Biochemist: The target is a flavodoxin from Pelotomaculum: MKVLLTYSSRTGNTEKVAKAIQEVVPADTAFSQISGAPPPEEFDMVVVGFWIDKGKPNQEALDYLSTLKNKKTAFFCTMGAHPDSPHGQKYIKEARTLFQENQLVGEFACQGKIDEKLIETFKAFPPGHPHALTEESMKRFEIASNHPDEADLDRARETFREIFQ

The starting design is an 81-residue minibinder: MSLEELFEVPIESPEQEEELRKRLDWLKENYGNLSDEEAEKEAKNLIRQMRDSGDPRYGEKQLEESIKDMAEVLKKVKKFQ

Predicted complex (target, then binder):
């Protein structure tokens, strides 16, 4: 089975997960960012990685996914929200719909660290302002700042190891 | 426009005023060169990123109002003397 492992990554979160998955896919798997990926017609299976941007896969990944039809596929994504949260589950469900013209055989999601400028922008609002960071926001950002961590990467490896068994 | 109006909090000490000026300075450095149109686009980006992070204040019901409020803050920061 010829496999393409391809991804879009801006800050390195998705790339870390892609590299962990690369360790457990077939040895001759093509590994590339979307911008330099070989034609998907050359492959029996395509694994696509992206981050969640504005509630959906990032634009480069969206454009790429629109070209995939009648293909065996899997995805992995990184997001600021915890995947088990209501927001995280909504984003995963919506990402699945982008694979309806393909055979989706696996999926993985984990947190990635939040952009530091976003955090600093909202920190600039003083306590009492409607946009001030809450204690809950600070806890979420602290938790997310360590992700993807080794437990996330191990879960990604296990998910994809099972797909390729 | 005063610091109290911009940040919607009272100033009750010189130390608090100095802190708000540091916050303003940071915002001006990072957003002070935006046109009004760019400020609106950036406000949308900031609020949507907070929603994507799981912040319940920026759910779908509140999204447009929050974007509008943030855009007004960014436009005011640009004009602040």
């Amino acid at each position: 089975m010829k496999v393409l492992l391809t991804y879009s990554s801006r800050t390195g979160n998705t790339e870390k997960v892609a590299k962990a998955i690369q360790e457990v896919v077939p040895a001759d798997t093509a590994f590339s960012q979307i911008s330099g990926a070989p034609p998907p017609e050359e492959f029996d299976m395509v694994v696509v990685g992206f981050w969640i941007d504005k509630g959906k896969p990032n634009q480069e990944a969206l454009d790429y996914l629109s070209t995939l039809k009648n293909k065996k596929t899997a995805f992995f994504c990184t997001m600021g929200a915890h995947p088990d949260s209501p927001h995280g589950q909504k984003y995963i469900k919506e990402a699945r719909t982008l694979f309806q013209e393909n055979q989706l055989v696996g999926e993985f999601a984990c947190q990635g660290k939040i952009d530091e400028k976003l955090i600093e922008t909202f920190k600039a609002f003083p306590p009492g302002h409607p946009h001030a960071l809450t204690e809950e926001s600070m806890k979420r950002f602290e938790i997310a700042s360590n992700h993807p961590d080794e437990a996330d990467l191990d879960r990604a490896r296990e998910t994809f190891r099972e797909i390729f068994q | 426009m005063s610091l109290e109006e911009l940040f919607e909090v009272p100033i009750e000490s010189p130390e608090q005023e100095e802190e708000l000026r540091k916050r303003l300075d940071w915002l001006k450095e990072n957003y002070g060169n935006l046109s009004d149109e760019e400020a609106e686009k950036e406000a949308k980006n900031l609020i949507r990123q907070m929603r994507d992070s799981g912040d319940p204040r920026y759910g779908e019901k509140q999204l447009e109002e929050s974007i509008k409020d943030m855009a007004e803050v960014l436009k005011k920061v640009k004009k602040f003397q």

Where does it sit?

Structural biologist: Mainly against the target's helix carrying L118, T121 and F122 and the following loop, F125 to T134. The site also includes the target's R140 and F141, and a charged patch of R10, D53 and K54. All structures and effects on binding here come from computation, not experiment.

Biochemist: Call the best design so far the template. What does the binder mutation R57T do to it?

Structural biologist: R57, in a loop, hydrogen-bonds to the target backbone at P130 and A132 and touches T134. The mutation is predicted to be neutral, so the template stays. Threonine makes no lasting contact, suggesting those bonds contribute little.

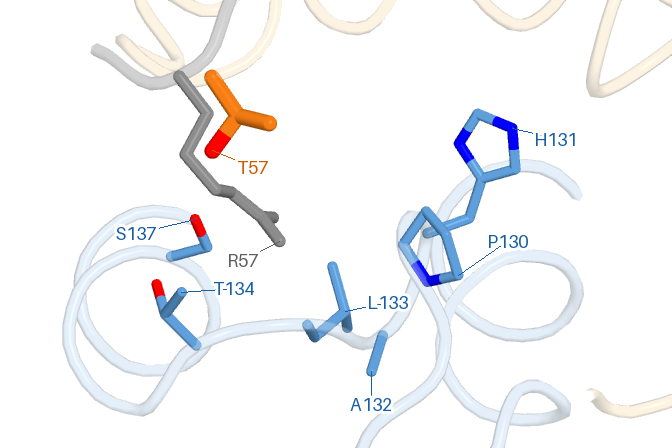
R57T near target P130 to T134, with the old side chain gray, the new one orange and target residues blue. Each close-up shows one of several predicted models, with close polar atoms joined by dashes; the discussion ignores those that don't recur across predictions.

Biochemist: And Q49R, in helix 3?

Structural biologist: Q49 rests against target L118. Predicted affinity increases, and R49 joins the template. Arginine keeps that contact and forms a salt bridge with target D53, which probably outweighs repulsion from the target's nearby R10 and K54.

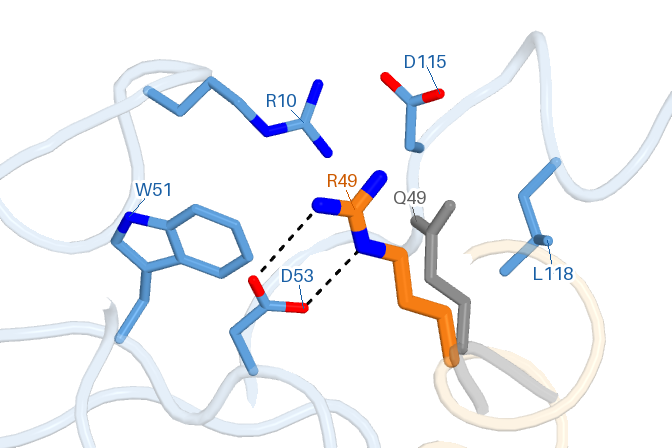
Q49R with target R10, D53 and L118.

Biochemist: What about S53L, in the same helix?

Structural biologist: The binder's S53 touches target I114 and hydrogen-bonds to R140 through both backbone and side chain. Leucine is predicted to be neutral and isn't kept. It adds contacts with target G80 and F141, perhaps offset by losing the hydroxyl's bond and binder D55's salt bridge to R140.

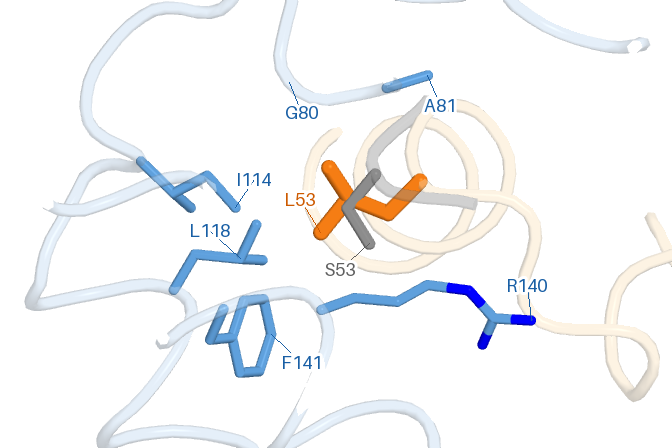
S53L among target G80, I114, R140 and F141.

Biochemist: How does R49K fare?

Structural biologist: R49 pairs with target D53 and touches L118. Lysine is predicted to diminish binding, so arginine stays. The L118 contact survives, but the salt bridge goes, as does binder N45's hydrogen bond to target K54. Arginine's reach and shape apparently matter beyond its charge.

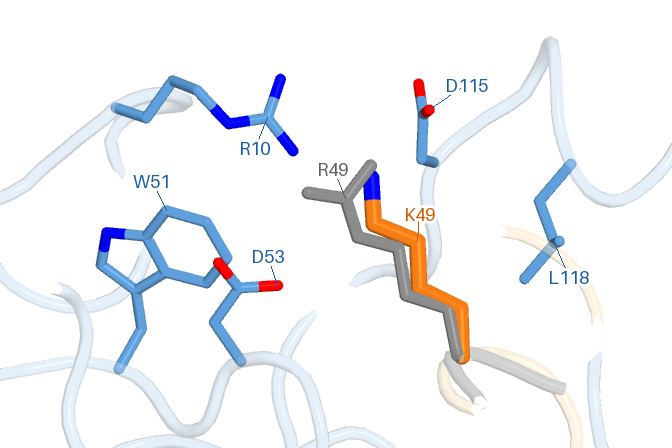
R49K with target R10, D53 and L118.

Biochemist: What happens with E8L?

Structural biologist: This loop glutamate lies against target H129. Predicted affinity is essentially unchanged, and so the template stands. Leucine also reaches target P130, seemingly for little gain.

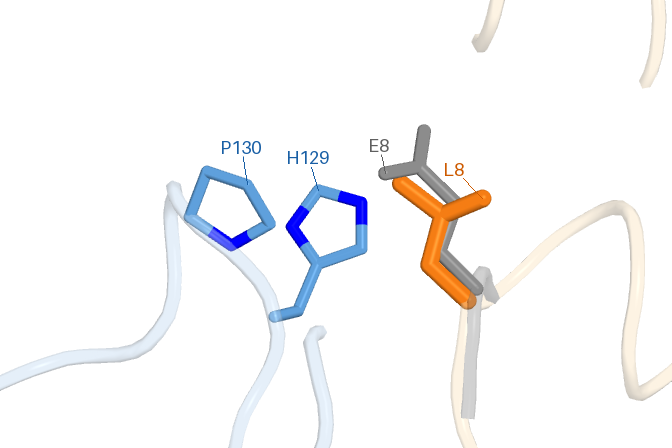
E8L beside target H129 and P130.

Biochemist: And N45Y?

Structural biologist: N45, in helix 3, hydrogen-bonds to target K54. The mutation is predicted to be strongly deleterious and is dropped. Tyrosine only grazes target R10, D115 and L118, and both the hydrogen bond and binder R49's salt bridge disappear. The bulky ring probably disrupts this polar network.

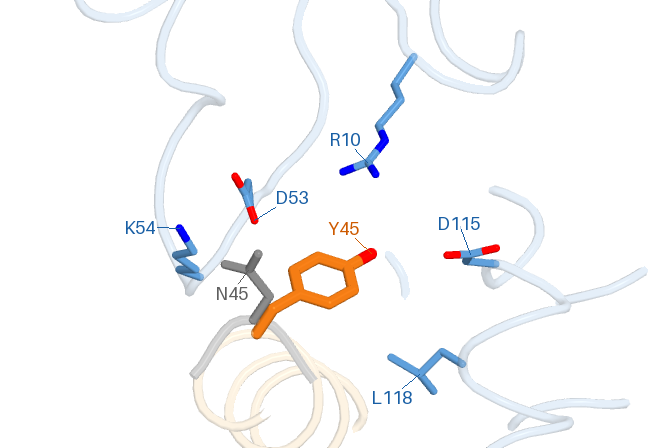
N45Y near target R10, D53, K54, D115 and L118.

Biochemist: What does R57Q do?

Structural biologist: In the template, R57 bonds to the backbone of target P130 and A132. Glutamine is predicted to be harmless but no improvement, so R57 remains. Only the P130 bond persists, again suggesting a tolerant position.

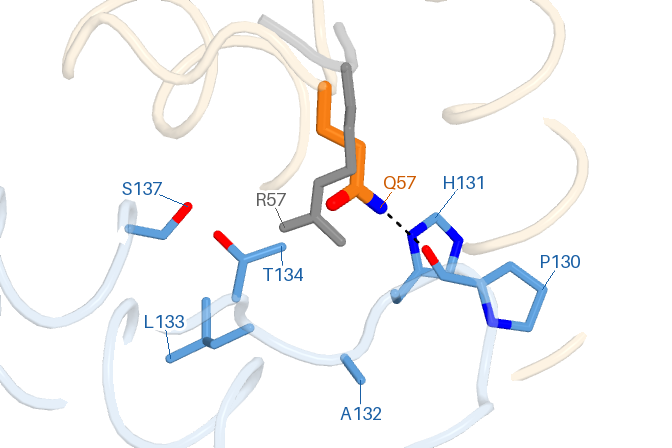
R57Q beside target P130 to T134.

Biochemist: How about D52E, in helix 3?

Structural biologist: The binder's D52 hydrogen-bonds to the backbone of target K54 and G55, and its own backbone bonds to that of target A81. Predicted affinity decreases sharply, so aspartate stays. Glutamate retains the K54 and G55 bonds but loses the one to A81. Its extra methylene may push the binder's backbone out of position.

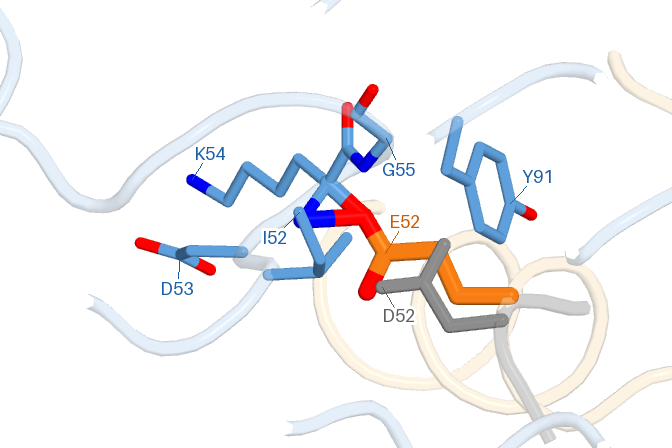
D52E with target D53, K54, G55 and Y91.

Biochemist: And next door, R51K?

Structural biologist: R51 only brushes target K54, H87 and Y91. The design ties with the template in silico and is set aside. Lysine sits near the like-charged target K90, but there was probably little to lose here.

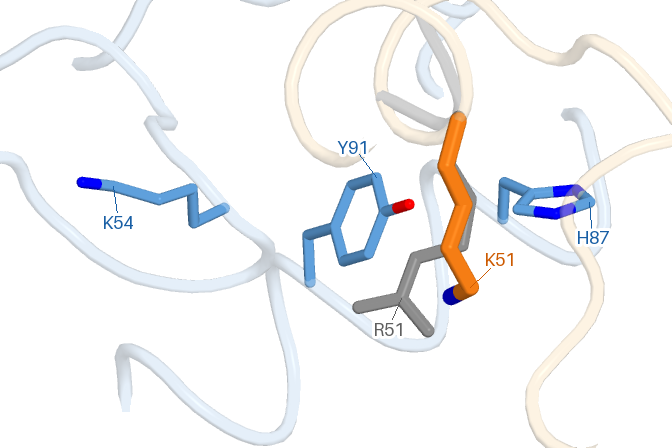
R51K near target K54, H87 and Y91.

Biochemist: What about S53M?

Structural biologist: Serine, as before, touches target I114 and bonds to R140. Methionine is predicted to boost binding and enters the template. It nestles against target I114, R140 and F141, although the hydrogen bonds and binder D55's salt bridge are lost. Since leucine gave no gain, the flexible, unbranched shape probably matters as well as hydrophobicity.

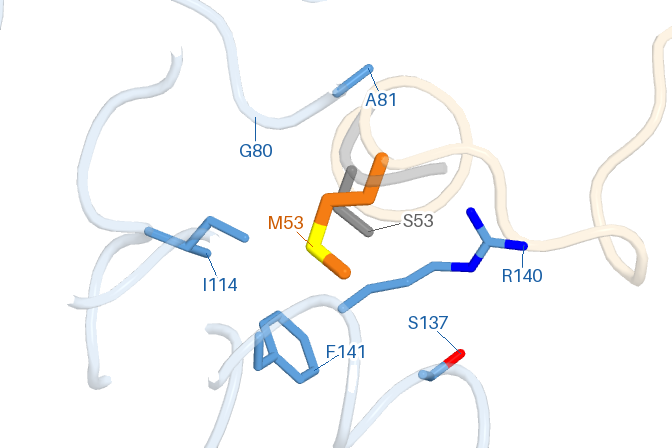
S53M among target I114, R140 and F141.

Biochemist: What happens with F7W, K44D, R48H and V73F together?

Structural biologist: F7 in helix 1 touches target P126, and V73 in helix 4 touches F125. In helix 3, R48 lies against target K54, while K44 has no stable partner. The combination is predicted to be beneficial and becomes the template. W7 spreads over target A124, F125 and P126, F73 and H48 keep their predecessors' partners, and D44 forms a salt bridge with K54. Broader packing and less positive charge around that lysine could both help, but no mutation can be credited alone.

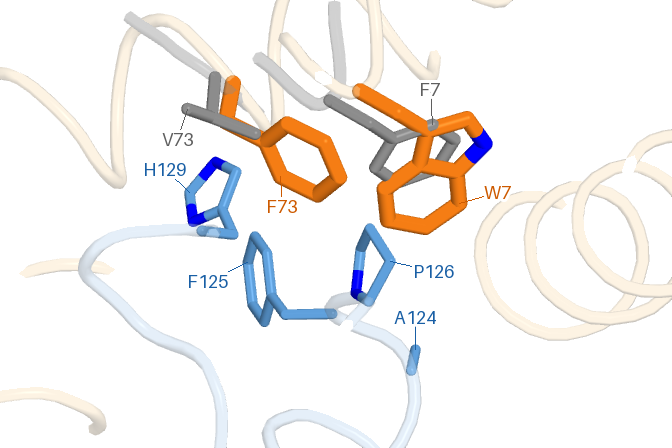
F7W and V73F around target A124, F125 and P126.

Biochemist: And R23Y, L27Y, Y31L and M50Q?

Structural biologist: In helix 2, R23 bonds to the target backbone from K123 to F125, L27 touches A124, and Y31 touches K117 and bonds to T121. M50, in helix 3, meets target L118, F122 and F141. This design underperforms in silico and is discarded. Y23 lies along target A124 to P127 and Y27 bonds to T121's backbone, but the bonds from R23 and Y31 vanish, and Q50 loses L118. Those losses, or glutamine's polarity in a hydrophobic spot, may outweigh the gains.

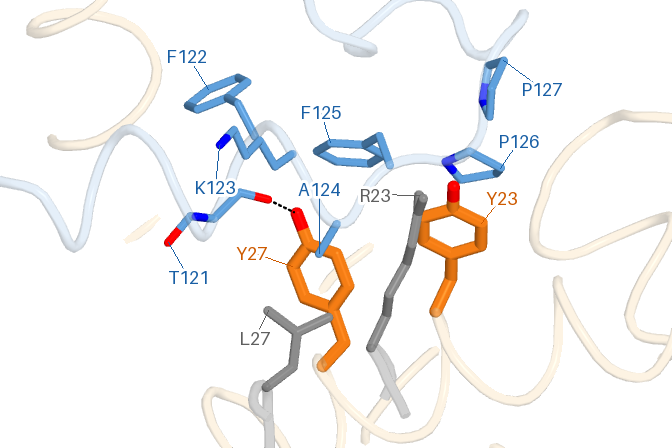
R23Y and L27Y along target T121 to P127.

Biochemist: How do L20A, N30D, R57L and S66T fare together?

Structural biologist: In helix 2, L20 touches target P126, while N30 touches K117 and bonds to it through its own backbone. R57 bonds to target P130 and A132, and S66, in helix 4, skims H131. The set is predicted to be harmful, so the template holds. A20 loses contact, D30 touches K117 without the bond, and L57 and T66 only graze the target. Lost packing at P126 is one possible cause.

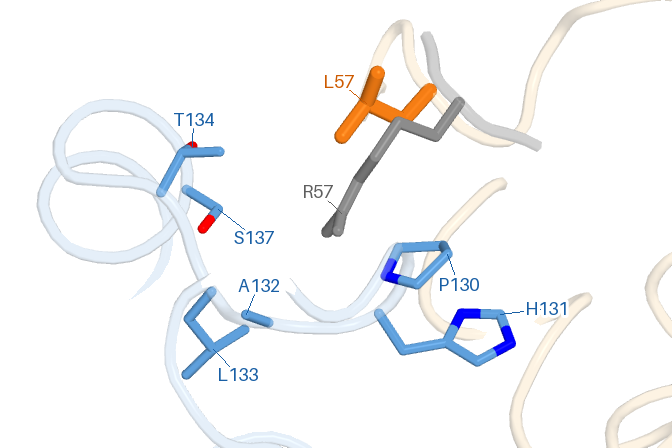
R57L beside target P130 to T134.

Biochemist: What about N30D alone?

Structural biologist: N30 starts with the same contact and bond to target K117. The mutation is predicted to be neutral and isn't adopted. Aspartate still touches K117 but sits near the target's acidic E120. The preceding loss therefore probably involves the other mutations.

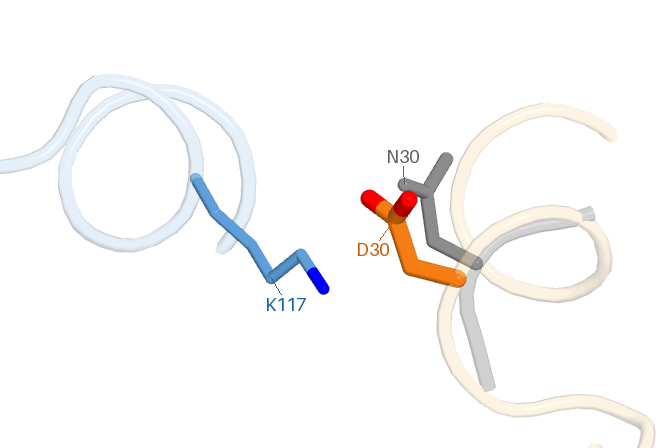
N30D beside target K117.

Biochemist: And E8Q, V9L, L46M and F73M?

Structural biologist: The loop residues E8 and V9 graze target H129 and touch P126, respectively. L46, in helix 3, meets target T121 and F122, and F73 meets F125. Predicted affinity hardly moves, so none is kept. L9 adds target G128, M46 adds L118, M73 retains F125, and Q8 has no lasting contact. These hydrophobic swaps may be equivalent, or their effects may cancel.

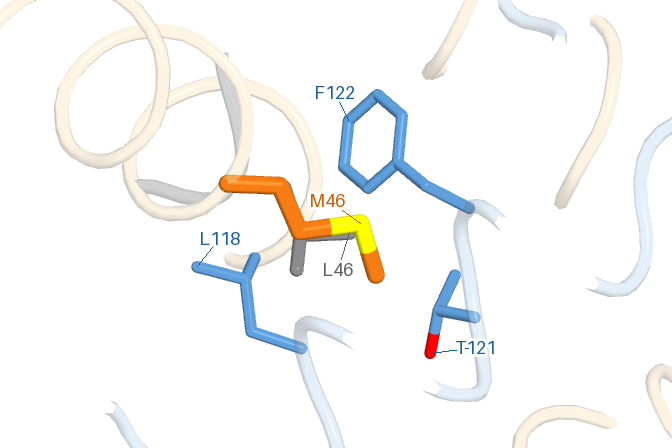
L46M with target L118, T121 and F122.

Biochemist: What does I47N do?

Structural biologist: I47, in helix 3, makes only glancing contact with target F122 and H131. The mutation is predicted to be neutral, leaving the template as it is. Asparagine just skims H131, so the position seems peripheral.

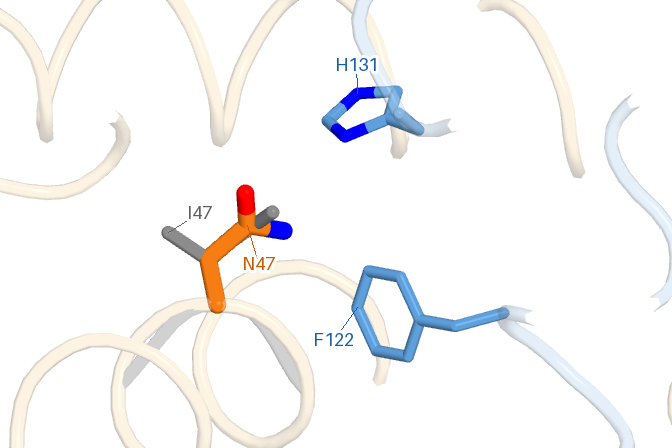
I47N near target F122 and H131.

Biochemist: Which design is best overall?

Structural biologist: The one carrying F7W, K44D, R48H, Q49R, S53M and V73F, which far outperforms the start in silico and has a confidently predicted interface: MSLEELWEVPIESPEQEEELRKRLDWLKENYGNLSDEEAEKEADNLIHRMRDMGDPRYGEKQLEESIKDMAEFLKKVKKFQ

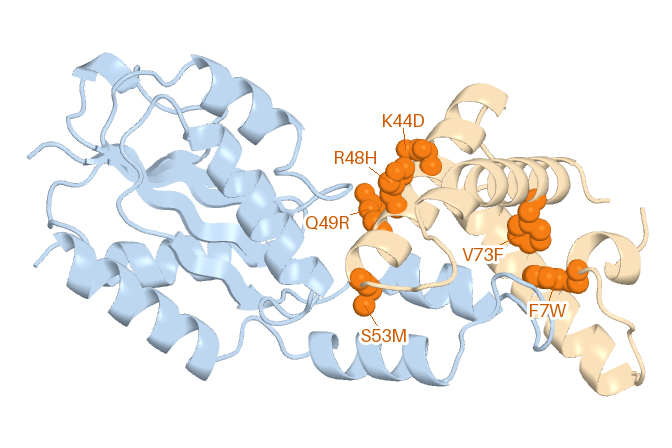
The final complex, with the target pale blue, the binder pale orange and the mutated side chains as orange spheres.

Biochemist: So what does this target want from a binder?

Structural biologist: The predictions favor hydrophobic cover for target L118, F122 and F141, supplied by binder L46, M50 and M53, with methionine preferred over serine or leucine at 53. Binder W7, L20, M70 and F73 cover target F125 and P126, while R23 and Y31 add hydrogen bonds, though none of these is examined alone.

At the charged patch, the predictions favor binder D52, N45 and R49, even though R49's salt bridge is absent from the final model. An acid at 44 plausibly suits target K54. They disfavor a longer acid at 52, tyrosine at 45 and lysine at 49, so conserving charge is not enough. Binder positions 8, 30, 47, 51 and 57 appear tolerant of the single mutations tried.